User: The target is a cytochrome c domain-containing protein from Chitinophagaceae, possibly just one domain of it.

Target sequence: MAVETVVPCSPNTIELDILATPSIGCNTHTGSIKVRADGNSIFKYRLNGNPYQSSGYFPQLSPGNYTLWAKDKAGCETSQLVSIGAGTPGPKFTAVKNLLMAKCSRCHSGTYPPAGKDWSIDCTVTSGKWLIYNRAVIIGDMPRGGPALSAAEKDIITDWIRDGGLIEN

Starting minibinder: QEFESFEEFFDQLREEFGDDFSEHLDEFENLFEEAGDDIDEDYLNELFDYFIEQAQDYFSADSMFKFAKLFSEFLESFRRN

Predicted complex (target, then binder):
Amino acid sequence: MAVETVVPCSPNTIELDILATPSIGCNTHTGSIKVRADGNSIFKYRLNGNPYQSSGYFPQLSPGNYTLWAKDKAGCETSQLVSIGAGTPGPKFTAVKNLLMAKCSRCHSGTYPPAGKDWSIDCTVTSGKWLIYNRAVIIGDMPRGGPALSAAEKDIITDWIRDGGLIEN
Amino acid sequence: QEFESFEEFFDQLREEFGDDFSEHLDEFENLFEEAGDDIDEDYLNELFDYFIEQAQDYFSADSMFKFAKLFSEFLESFRRN
Repeated sequence: MAVETVVPCSPNTIELDILATPSIGCNTHTGSIKVRADGNSIFKYRLNGNPYQSSGYFPQLSPGNYTLWAKDKAGCETSQLVSIGAGTPGPKFTAVKNLLMAKCSRCHSGTYPPAGKDWSIDCTVTSGKWLIYNRAVIIGDMPRGGPALSAAEKDIITDWIRDGGLIEN
Repeated sequence: QEFESFEEFFDQLREEFGDDFSEHLDEFENLFEEAGDDIDEDYLNELFDYFIEQAQDYFSADSMFKFAKLFSEFLESFRRN
């Protein structure tokens, strides 16, 4: 039985060609990642902490962030963060997202967003739509420390929710 | 609508939403009872946020709009007192 000597990797020798397909909806599992590593080797792949596999195809993914790993025959690894979205943003969702980023991101993004609500994450906005509506449209106490939203700005949120309050609306 | 107490508010919610939401409304009312007599507006708003997160998957959009309207009316009454 031969024992192979492991050679230290060069971290810049593996290039990944990645195709990420979004999941259709935040509570669905229709997303996918396809990957092929480019280099002089046969590669295995994995997502997150899962076991390595020979196929570069990872189907039935929910929206979220994944760490994609590729490993060559010598055991040299590289990784890349891959995001799976929940669909193509529609015009009303885009308007809501822009409003939240302009008026609420100082408190609802970064390291310690209130109640863990990071509005930069699309599925957090859709899952929190009724909290946003209640605080920003009904109560009117959000954003804190500045002017309440105008009637036109409140209509942006209400119109989006009336369409369904989904990313594609 | 004007409300003079939490009990009156919960009675109205039960009238509007019927038996379908009774377990959620019982839990929500229990949170108010655990909070005690000294609820301020900030804590009230936090309790409503919590209830919204627990209930939104079970309510239709029309029911959620009705709930938000009743809450708004309760909040206006709370602020006057």

Advisor: All structures and effects discussed here are computed by a structural model, so they are plausible but untested by experiment.

User: What does F65Y+A68D do to the binder?

Advisor: It scores far below the starting design, which remains the parent. In the parent's helix 4, Phe65 rests against the target's Trp130, Tyr133, Ile161 and Arg162, and Ala68 against Tyr133. The model cannot place the mutant reliably. Adding a hydroxyl and a charge to this largely hydrophobic patch may be costly, though their effects cannot be separated here.

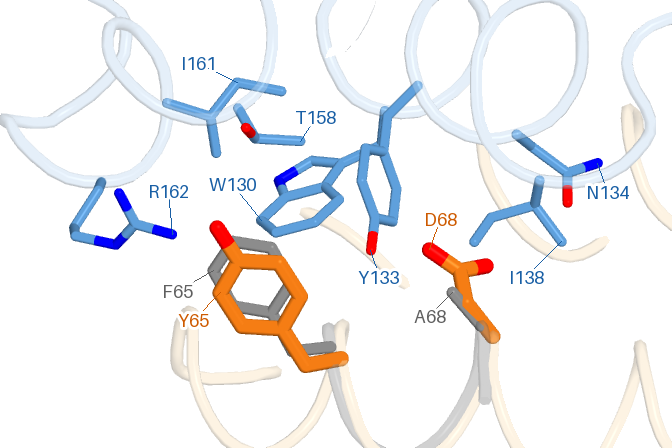
F65Y+A68D near target Trp130, Tyr133, Ile161 and Arg162, with old side chains gray, new ones orange and target residues blue. In every panel, a dashed line is a polar contact in that particular model; a bond that most other predictions lack is treated as absent in the text.

User: How about R14Y+F28Y+A61Q?

Advisor: It comes out level with the parent and is not kept. Positions 14 and 28, in helices 1 and 2, make no lasting contact with the target. In helix 4, Ala61 only grazes the target's Trp130, whereas Gln61 lies against Trp130 and Arg162 and hydrogen-bonds to the Arg162 backbone. The added contacts bring no net benefit.

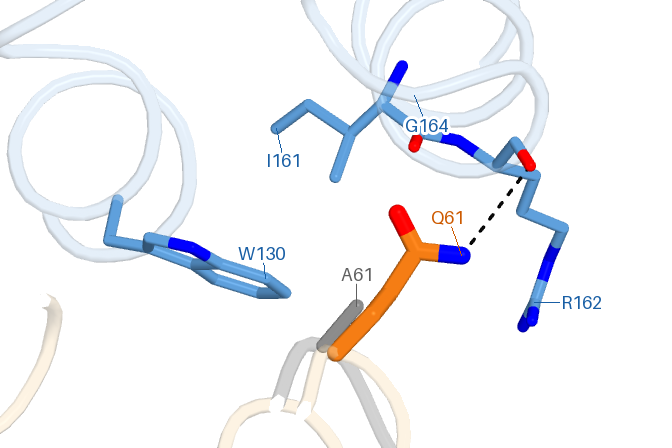
A61Q beside target Trp130, Ile161 and Arg162.

User: And F71M+L75H?

Advisor: This pair is predicted to strengthen binding and becomes the parent. Both sit in helix 4. Phe71 leans on the target's Asn134 and Ile139, while Met71 just brushes Asn134; His75 keeps Leu75's contact with Ile139. The binder's Asn45 also gains a hydrogen bond to target Asp141. That bond may contribute, but the local contacts alone do not explain the gain.

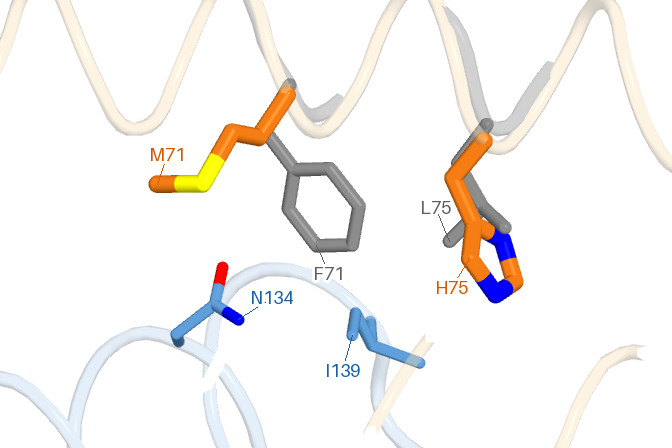
F71M+L75H with target Asn134 and Ile139.

User: What happens with Y50I+A61P+A68I?

Advisor: It scores above the parent, and all three substitutions are carried forward. Ala68 reaches only the target's Tyr133, but Ile68 nestles among Trp130, Tyr133, Asn134 and Ile138. Pro61 has less contact with Trp130 than the alanine has, and position 50 in helix 3 stays off the interface. A larger hydrophobic side chain filling space at 68 is the likeliest explanation, though it is not tested alone.

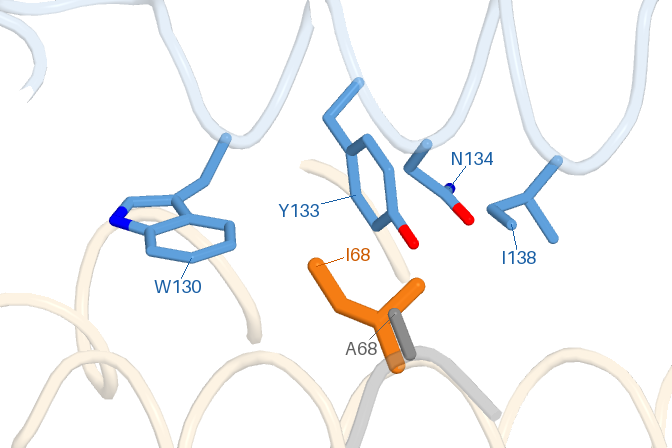
A68I among target Trp130, Tyr133, Asn134 and Ile138.

User: What about D42P+P61I?

Advisor: Predicted affinity is about the same, so the parent stays. Pro42 gives up the salt bridge from Asp42 in helix 3 to the target's Arg144. Ile61 reaches Trp130 and Gly164, while the binder's Ile68 loses touch with Ile138. Either the changes offset each other or these contacts matter little.

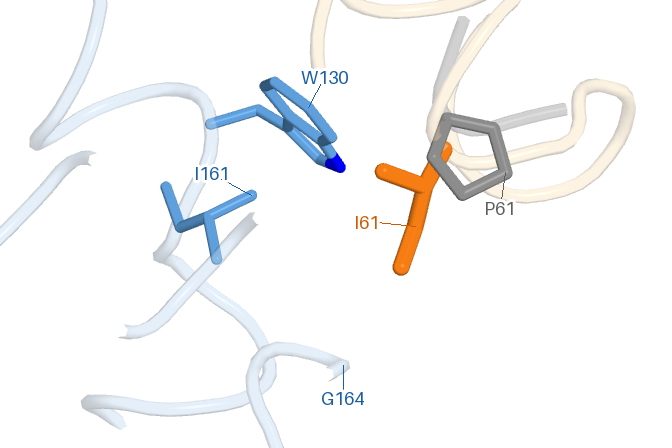
P61I near target Trp130, Ile161 and Gly164.

User: How does E16M+D20N+Y43V fare?

Advisor: The prediction hardly moves, and the parent is retained. These binder positions lie in helix 1, a loop and helix 3, and none engages the target consistently before or after, which fits the result.

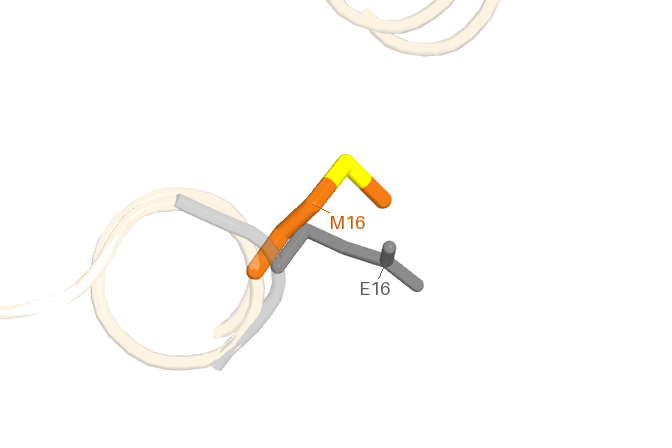
E16M, with no target residue near enough to be drawn.

User: And E53R+P61T+F65Y?

Advisor: It scores on a par with the parent and is set aside. Arg53 in helix 3 trades Glu53's salt bridge with target Lys117 for hydrogen bonds to the backbone of Gly116 and Ser127, still touching Leu131. The binder's Glu46 and Asp49 form new salt bridges with Arg135 and Lys117, respectively. Thr61 rests on Trp130, Tyr65 holds Trp130 and Tyr133 but loses Ile161 and Arg162, and Ile68 loses Ile138. Tyrosine at 65 is thus tolerable in this setting, which casts suspicion on A68D in the first mutant.

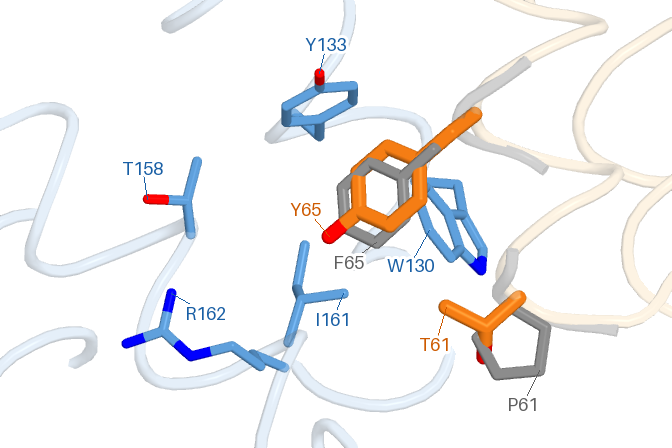
F65Y+P61T near target Trp130, Tyr133, Ile161 and Arg162.

User: What is the effect of D42I+D49N+F65M?

Advisor: It is predicted to weaken binding sharply, so the parent stands. Ile42 loses the salt bridge to target Arg144, and Asn49 in helix 3 loses both Asp49's bridge to Arg135 and its contact with Leu131. Met65 keeps the phenylalanine's partners and adds Thr158, but the binder shifts. Its Pro61 and Asp62 engage Arg162, while Ile52 leaves Leu131 and Asn134, and Asn45 no longer bonds to Asp141. Since D42P is tolerated, the lost charge at 49 or lost ring at 65 seems the likelier cause.

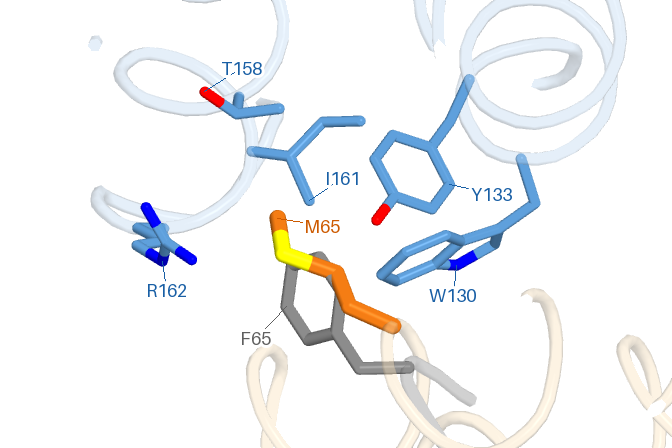
F65M with target Trp130, Tyr133, Thr158, Ile161 and Arg162.

User: How about N45Y+M64V+S72T?

Advisor: This mutant comes out far behind in the prediction and is dropped. Tyr45 in helix 3 lies against the target's Arg135, Ile139 and Asp141, without Asn45's hydrogen bond. In helix 4, Val64 still meets Trp130, and Thr72 touches Ile138 more fully than Ser72. The contacts do not clearly account for so large a fall; tyrosine may be too bulky, or the β-branched valine and threonine may suit the helix poorly.

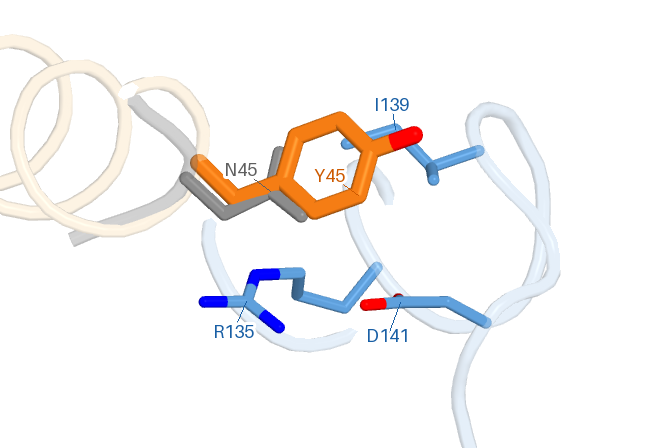
N45Y beside target Arg135, Ile139 and Asp141.

User: And N45A+M64A+F65A?

Advisor: Predicted affinity is much lower, leaving the parent in place. No dependable binding arrangement emerges. The alanines remove the side chain that bonds to target Asp141, along with two that cover Trp130. Losing so much hydrophobic surface is a plausible cause, but no single substitution can be blamed.

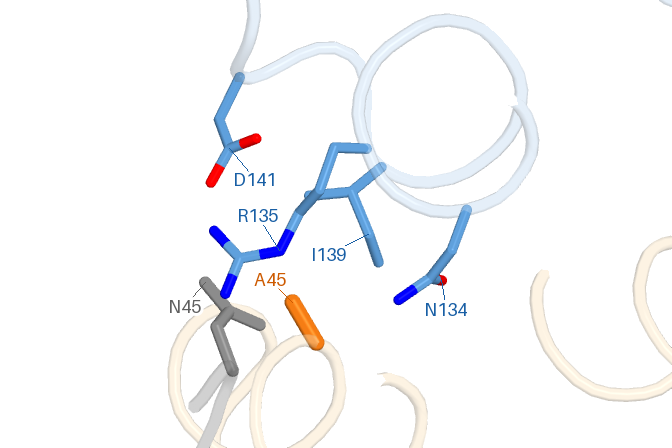
N45A near target Asn134, Arg135, Ile139 and Asp141.

User: What does Q56Y+F65W do?

Advisor: It is expected to hurt and is not adopted. Gln56 in helix 3 hydrogen-bonds to the backbone of target Ser127 and touches Trp130; Tyr56 lacks that bond and lies against Lys129 and Trp130. Trp65 keeps Phe65's partners, but the binder's Ile68 loses Asn134 and Ile138, and Asp42 loses Arg144. The larger rings may hold neighbouring residues away from the target.

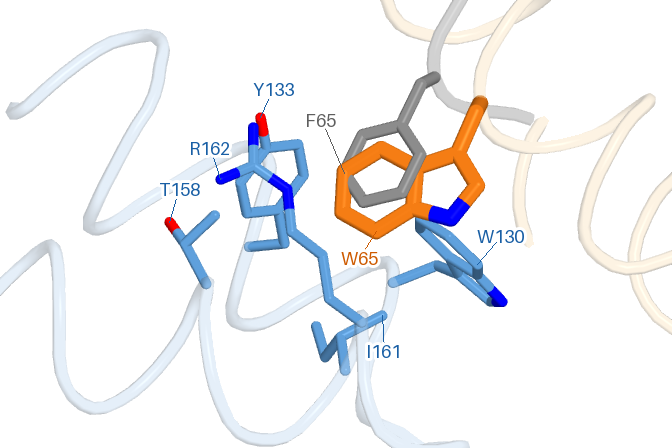
F65W with target Trp130, Tyr133, Ile161 and Arg162.

User: What about Q56E+P61E?

Advisor: The two designs score about alike, and the parent stays. Both glutamates rest on the target's Trp130, and the bond from position 56 to Ser127 disappears. That bond therefore looks dispensable, at least in this combination.

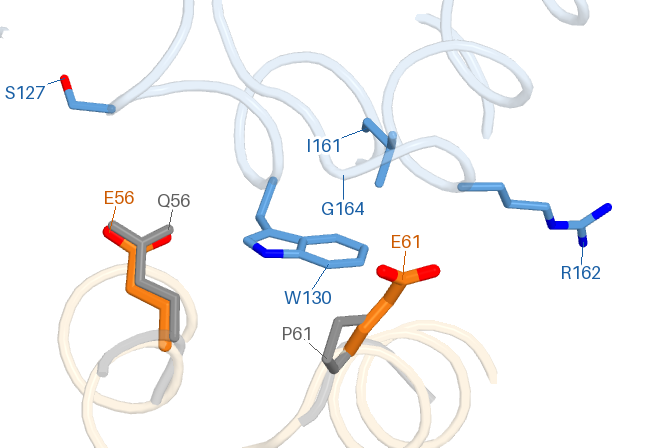
Q56E+P61E near target Ser127, Trp130 and Arg162.

User: And E53D+Q56D+F65I?

Advisor: It scores well below the parent, a large loss, and is discarded. The shorter Asp53 makes no salt bridge with target Lys117 and scarcely reaches Leu131. Asp56 hydrogen-bonds to Trp130 instead of Ser127, and Ile65 keeps Trp130, Tyr133 and Arg162 but loses Ile161. Reduced reach at 53 and the missing ring at 65 could both contribute.

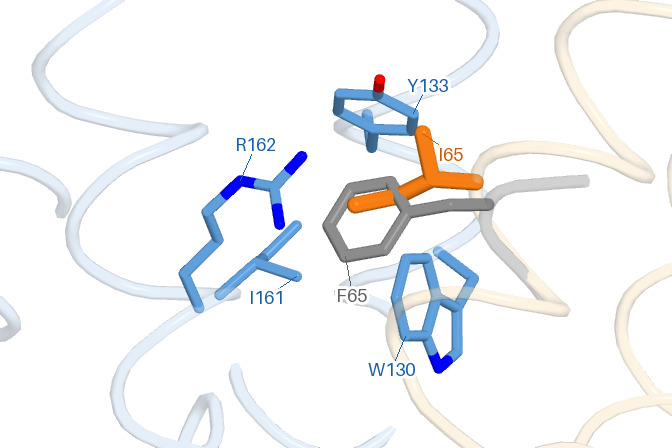
F65I among target Trp130, Tyr133, Ile161 and Arg162.

User: How does D49E+E53D+I68H compare?

Advisor: It is expected to hurt considerably, so the parent is unchanged. Glu49 preserves the contacts with target Leu131 and Arg135, and His68 has the same neighbours as Ile68, but Asp53 again falls short of Lys117 and nearly loses Leu131. The binder's Met71 moves closer to Asn134, while its Asp42 and Asn45 lose their links to Arg144 and Asp141. Aspartate at 53 is again suspect, though polar histidine may also fit the hydrophobic site poorly.

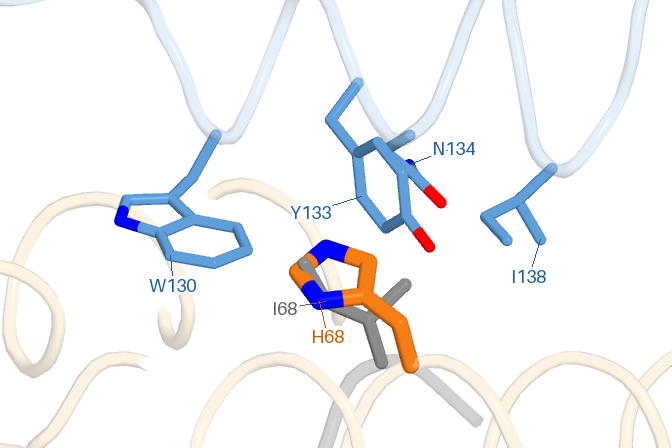
I68H among target Trp130, Tyr133, Asn134 and Ile138.

User: What happens with D42S+N45V+H75K?

Advisor: Predicted affinity is essentially unchanged, and the parent is kept. Ser42 has no bridge to target Arg144, Val45 sits against Arg135 and Ile139 without bonding to Asp141, and Lys75 only skims Ile139. Neither polar link appears essential.

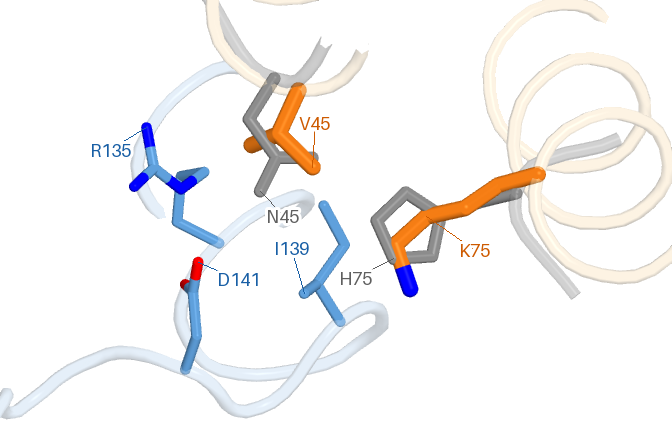
N45V+H75K near target Arg135, Ile139 and Asp141.

User: Which design is best overall?

Advisor: The one carrying Y50I+A61P+A68I+F71M+L75H, which scores far above the start and has a confidently modelled interface.

Final sequence: QEFESFEEFFDQLREEFGDDFSEHLDEFENLFEEAGDDIDEDYLNELFDIFIEQAQDYFSPDSMFKFIKLMSEFHESFRRN

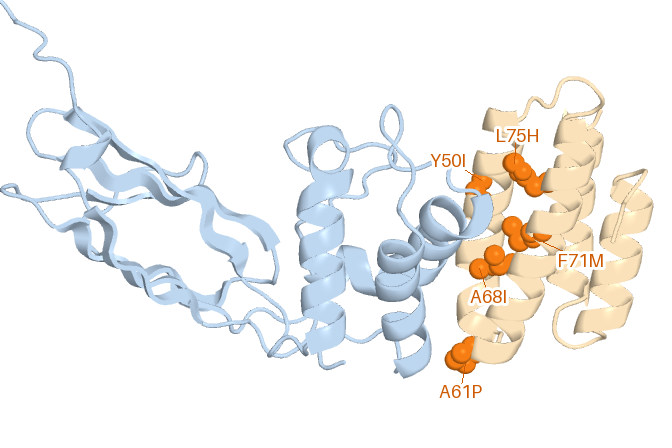
The final complex, with the target pale blue, the binder pale orange and side chains that differ from the start as orange spheres.

User: What does this target want from a binder?

Advisor: The predictions favor hydrophobic coverage of the target's Trp130 and Tyr133 by helices 3 and 4. The binder's Ile52, Met64, Phe65 and Ile68 supply it, with phenylalanine, or in one setting tyrosine, at 65 and a sizeable aliphatic side chain at 68. Beside that core, they favor an acid at 49 facing Arg135 and a long side chain at 53, glutamate or arginine, that reaches Leu131 and a polar partner. Met71 and His75 are favored as a pair. Position 61 accepts varied chemistry, and the polar bonds from 42, 45 and 56 appear optional.

Because every mutant combines substitutions, the cautions are inferences. The predictions argue against aspartate at 53, charged or polar residues at 68, nonaromatic residues or tryptophan at 65, smaller residues at 64, and tyrosine at 45 or 56.